The target is the Msr2723 protein from Hyphomicrobiales.

Target sequence: MDRGPKKVAEPRPAPWRKRRNPMKQFHCGSLVPGCEWHTRADEEAEVMRRAVEHMRETHGETTIRETMIEAIRSRIEKVRDAA

Starting minibinder sequence: SMNKEERLERTIEDFLKDYEETGFSRLTFYLIVNLIREEKMDIEEVKEKFKEKLKGNKKALDYFLKNIDKFLKSV

All structures and effects on binding described here are computed predictions, not measurements.

Step 1. In the starting design, the first reference, binder Leu27 in helix 2 lies against target Met55, His59, Glu61 and Met68, and its backbone hydrogen-bonds to Glu61. How does L27H affect binding?

Result: Unfavourable; predicted binding suffers. The variant cannot be placed reliably on the target. Polar histidine may suit this partly hydrophobic patch less well than leucine.

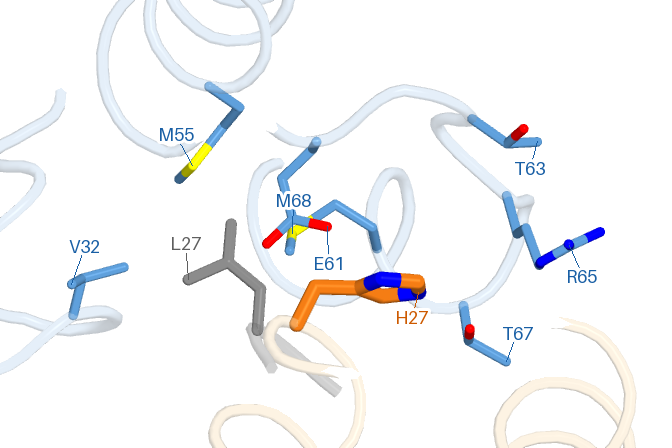
L27H near target Met55, Glu61 and Met68, with the old side chain gray, the new one orange and target residues blue. The close-ups each come from a single predicted structure, whose polar contacts are dashed; only those that persist from model to model count as bonds in the text.

Step 2. Binder Asp18 in helix 1 forms a salt bridge with target Arg65 but sits near the negative Glu61, while binder loop residue Phe24 has no lasting contact. Is D18Q/F24T enhancing, neutral or detrimental?

Result: Enhancing for predicted affinity, and this becomes the reference. Gln18 hydrogen-bonds to target Glu61 and Arg65, while Thr24 has no lasting contact. Relief of charge repulsion may help, but neither edit is tested alone.

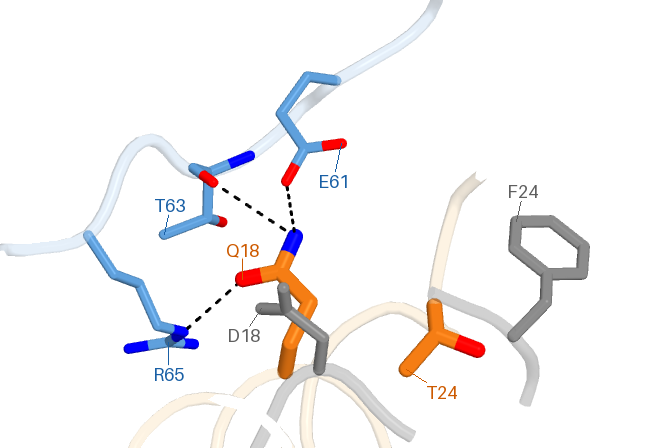
D18Q/F24T with target Glu61, Thr63 and Arg65.

Step 3. Binder Arg10 pairs with target Glu66 and rests on Thr67, and binder Asn34 hydrogen-bonds to the backbone of target Leu31. Does R10E/N34E give the target a stronger partner?

Result: No, a far weaker one is predicted, with no dependable placement. The new glutamates may be repelled by target acids such as Glu66.

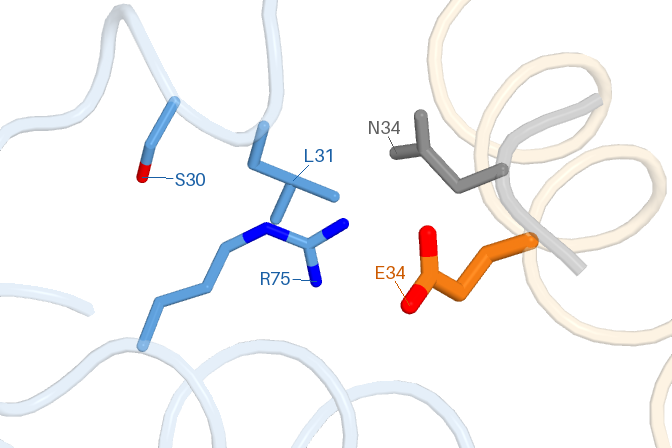
N34E with target Ser30, Leu31 and Arg75.

Step 4. Binder Thr22 in helix 1 only grazes target loop residues Thr62 and Thr63. What does T22Y do to binding?

Result: Favourable; modelled binding improves, and the edit joins the reference. Tyr22 hydrogen-bonds to both threonines and rests against Thr63, probably because its longer side chain spans the gap.

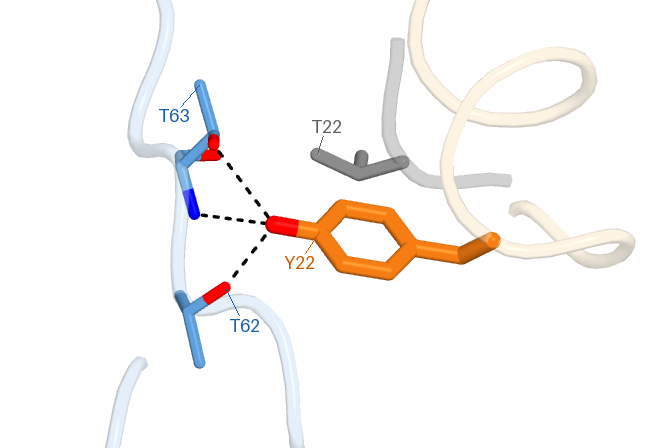
T22Y with target Thr62 and Thr63.

Step 5. Binder Thr11 in helix 1 scarcely reaches target Thr67, and binder Gln18 hydrogen-bonds to target Glu61, Arg65 and the Thr63 backbone. Is T11L/Q18D enhancing, neutral or detrimental?

Result: Strongly enhancing in the prediction, and both edits enter the reference. Leu11 settles against target Thr67, Asp18 regains the Arg65 salt bridge and meets Thr62, and binder Thr24 now hydrogen-bonds to target Glu61. Added packing and restored charge pairing may both contribute.

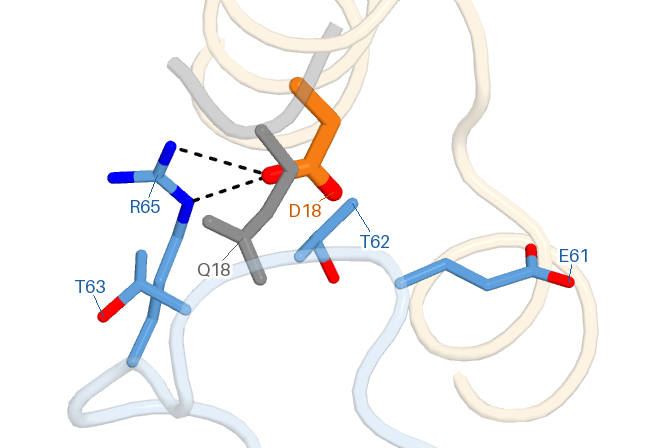
Q18D with target Glu61, Thr62, Thr63 and Arg65.

Step 6. Binder Glu21 brushes target Arg65, and binder Tyr22 covers target Thr62 and Thr63. Does E21R/Y22H make a stronger partner than the reference?

Result: No, a much weaker one is expected. Arg21 hydrogen-bonds to target Thr63 but brings positive charge near Arg65, and His22 holds no stable contact. Repulsion and lost packing are both plausible causes.

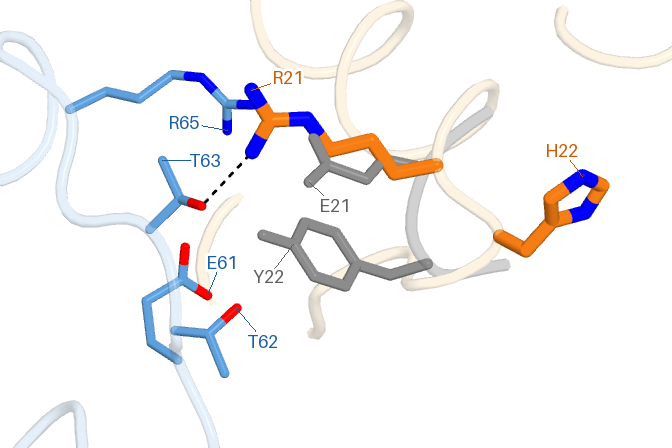
E21R/Y22H with target Thr62, Thr63 and Arg65.

Step 7. Binder Asp18 touches target Thr62 and pairs with Arg65, while binder Thr24 hydrogen-bonds to target Glu61. How does binding respond to D18W/T24Y?

Result: Unfavourably; computed binding suffers greatly, and no reliable complex emerges. Two bulky rings may crowd the target loop and displace its polar contacts.

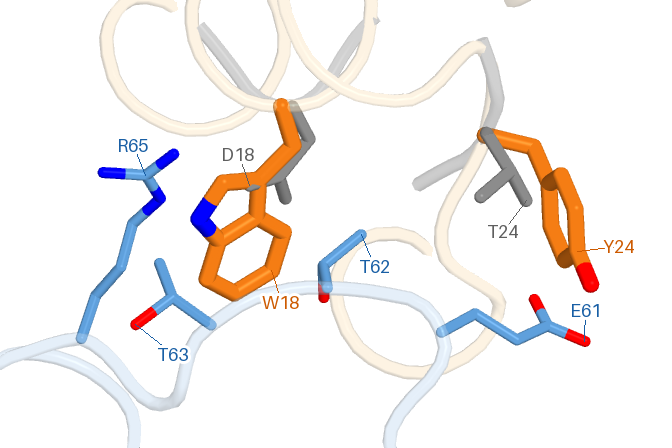
D18W/T24Y laid onto the reference pose, with target Glu61, Thr62 and Arg65.

Step 8. Binder Arg10 and Leu11 both lean on target Thr67, and the arginine pairs with target Glu70. Does R10K/L11A raise, preserve or lower affinity?

Result: It lowers predicted affinity sharply. Lys10 pairs with target Glu66 instead, and Ala11 hardly reaches Thr67. Reduced packing around that threonine is a likely cost.

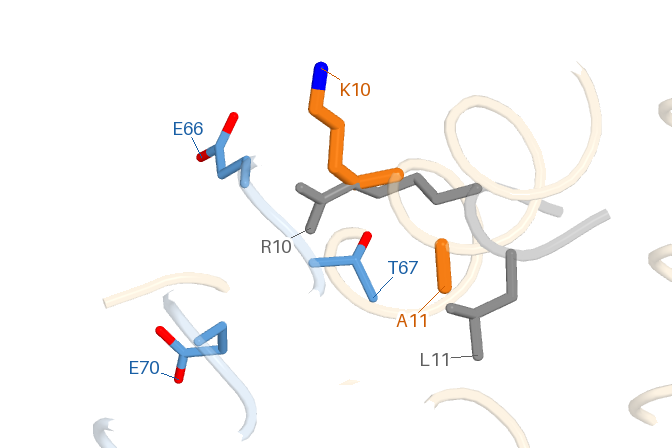
R10K/L11A with target Glu66, Thr67 and Glu70.

Step 9. Binder Tyr22 sits against target Thr62 and Thr63, and binder Thr24 bonds to target Glu61. Does Y22A/T24L give a stronger partner?

Result: No, a far weaker one is modelled. Neither new residue keeps a contact, and the binder shifts, its Arg10 and Leu11 leaving target Thr67. The original pair may help hold the binder in position.

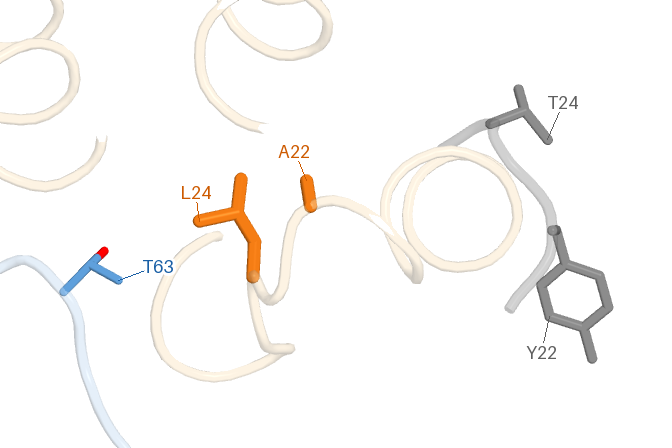
Y22A/T24L near target Thr63, with the old binder laid onto the new pose.

Step 10. Binder Asn34 in helix 2 lightly touches target Ser30, Leu31 and Arg75. What is the effect of N34L on binding?

Result: Unfavourable; predicted binding suffers badly. Leu34 nestles against target Leu31, but binder Asp18 and Tyr22 lose their packing with target Thr62, and binder Thr24 its bond to target Glu61. These distant losses may outweigh the local gain.

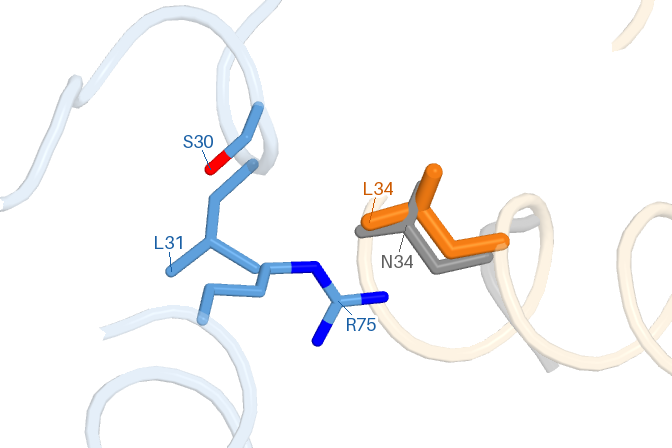
N34L with target Ser30, Leu31 and Arg75.

Step 11. Ser74, in the binder's tail, just reaches target Pro33. Is S74L enhancing, neutral or detrimental?

Result: Neutral; computed affinity is about the same, so the reference stays. Leu74 rests on target Pro33, but contact from a possibly mobile tail may add little.

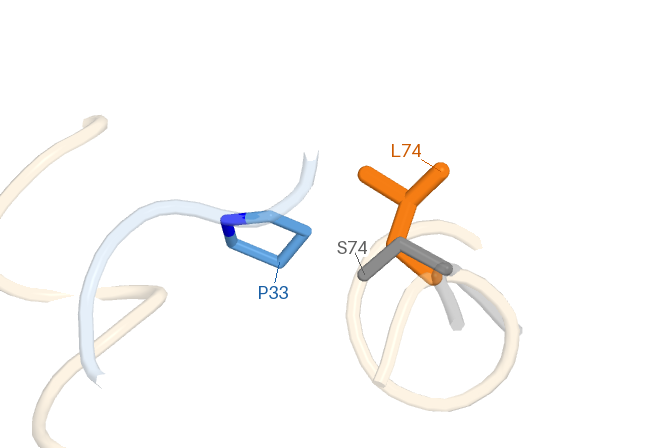
S74L with target Pro33.

Step 12. Binder Leu27 fits against target His59 and Met68, and the binder's terminal Val75 grazes target Pro33. Does L27P/V75M make a stronger partner?

Result: No, a weaker one is predicted. Pro27 only skims its site, while Met75 lies against target Pro33. Extra tail contact probably fails to offset the leucine's lost packing.

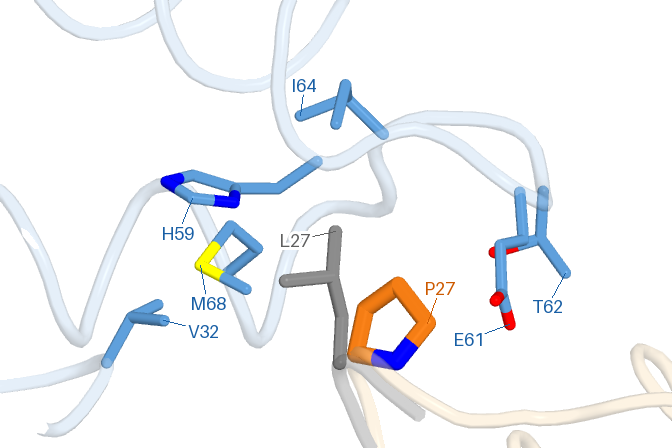
L27P with target His59, Glu61, Thr62 and Met68.

Step 13. Binder Asp14 touches target Arg65 and hydrogen-bonds to Thr67, while binder Leu31 lies on target Thr67 and Met68. How does D14N/L31M affect binding?

Result: Unfavourably; modelled binding suffers greatly, and the placement is uncertain. Losing the charge near target Arg65 or the leucine's shape could matter, but the two cannot be separated.

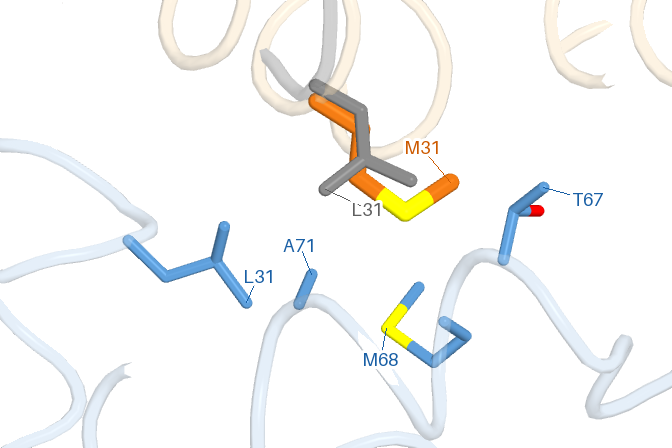
Binder edit L31M with target Leu31, Thr67, Met68 and Ala71.

Step 14. Binder Thr24 bonds to target Glu61, and binder Asn34 brushes target Ser30, Leu31 and Arg75. Is T24H/N34K enhancing, neutral or detrimental?

Result: Highly detrimental to predicted affinity, with no trustworthy bound arrangement. His24 may fit poorly beside target Glu61, and Lys34 may repel target Arg75.

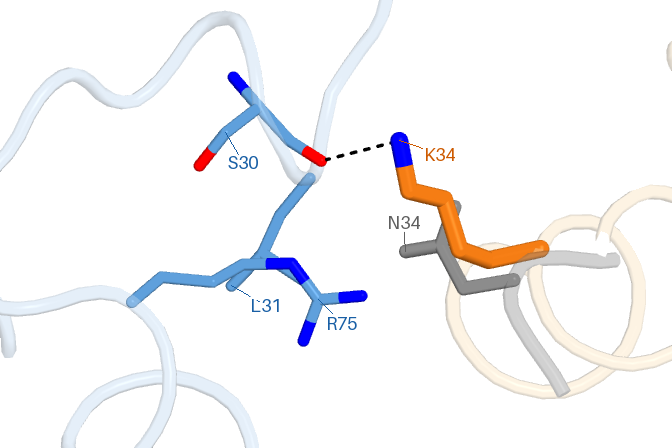
N34K with target Ser30, Leu31 and Arg75.

Step 15. Binder Leu27 contacts target His59 and Met68. Does L27V give the target a stronger partner?

Result: No, a much weaker one is computed. Val27 keeps both contacts and adds target Val32 and Glu61, so local contacts do not explain the drop. Nearby changes might, since binder Thr24 loses its hold on target Glu61 and binder Asp18 now lies near that like charge.

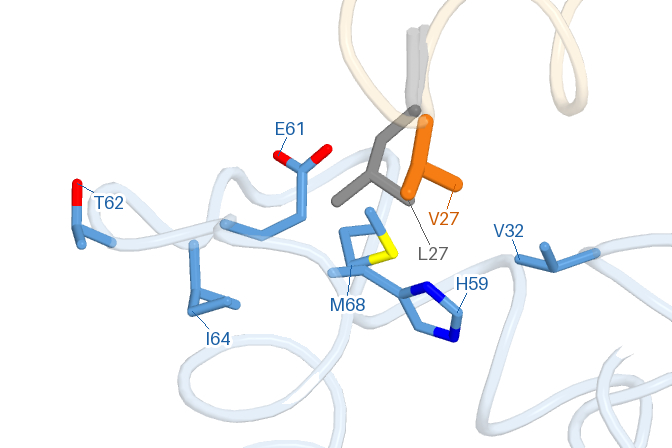
L27V with target Val32, His59, Glu61 and Met68.

Step 16. Binder Tyr30 in helix 2 covers target Val32 and Pro33. What does Y30I do to binding?

Result: Unfavourable; expected binding suffers. Ile30 retains only Val32, and binder Arg26 loses its salt bridge to target Glu61. A broad ring probably covers this hydrophobic patch better.

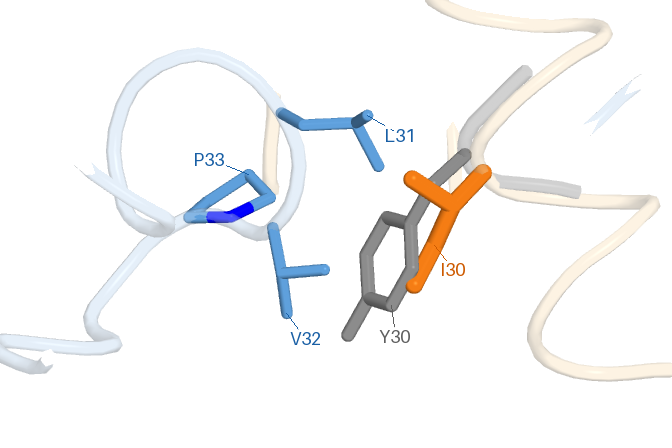
Y30I with target Leu31, Val32 and Pro33.

Step 17. In helix 2, binder Leu31 meets target Thr67 and Met68, and binder Glu38 pairs with target Arg75. Is L31Y/E38P enhancing, neutral or detrimental?

Result: Severely detrimental in the prediction, which yields no reliable placement. Tyrosine may be too large, while proline removes the charge and may distort the helix.

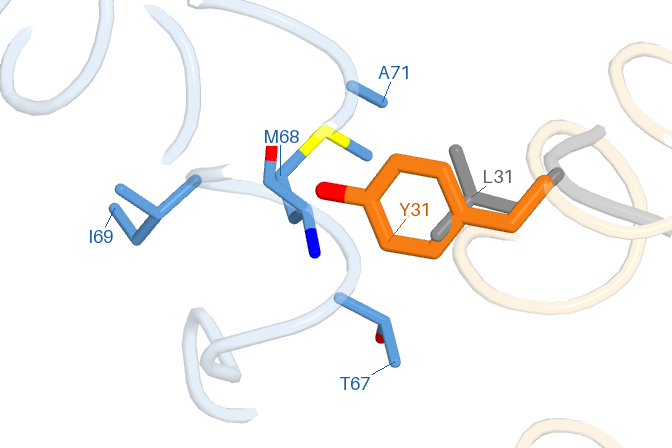
L31Y laid onto the reference pose, with target Thr67, Met68 and Ala71.

The best design overall is the reference from step 5. It differs from the start by T11L/T22Y/F24T and is predicted to bind far better.

Final sequence: SMNKEERLERLIEDFLKDYEEYGTSRLTFYLIVNLIREEKMDIEEVKEKFKEKLKGNKKALDYFLKNIDKFLKSV

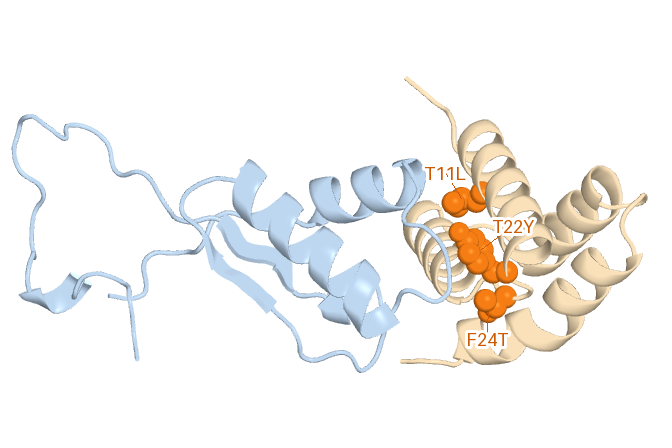
The final complex, with the target pale blue, the binder pale orange and side chains that differ from the start as orange spheres.

Along the target loop from Glu61 to Arg65, the predictions favour a binder with tyrosine at 22, a small hydrogen-bonding threonine at 24, aspartates at 14 and 18 facing target Arg65, and arginine at 26 facing target Glu61. Around target His59, Thr67 and Met68 they favour leucines at binder positions 11, 27 and 31. Binder Tyr30 supplies a ring for target Val32 and Pro33, while binder Arg10 and Glu38 complement target Glu70 and Arg75. At binder position 34, the small, neutral asparagine fares best.

Single edits support the choices at 22, 27, 30 and 34, whereas the others rest on paired edits or modelled contacts. The predictions argue against placing like charges together, replacing Leu27 or Asn34, shrinking the packing side chains, or adding bulk at 18, 24 and 31. More hydrophobic contact from the binder's tail brings no evident predicted gain.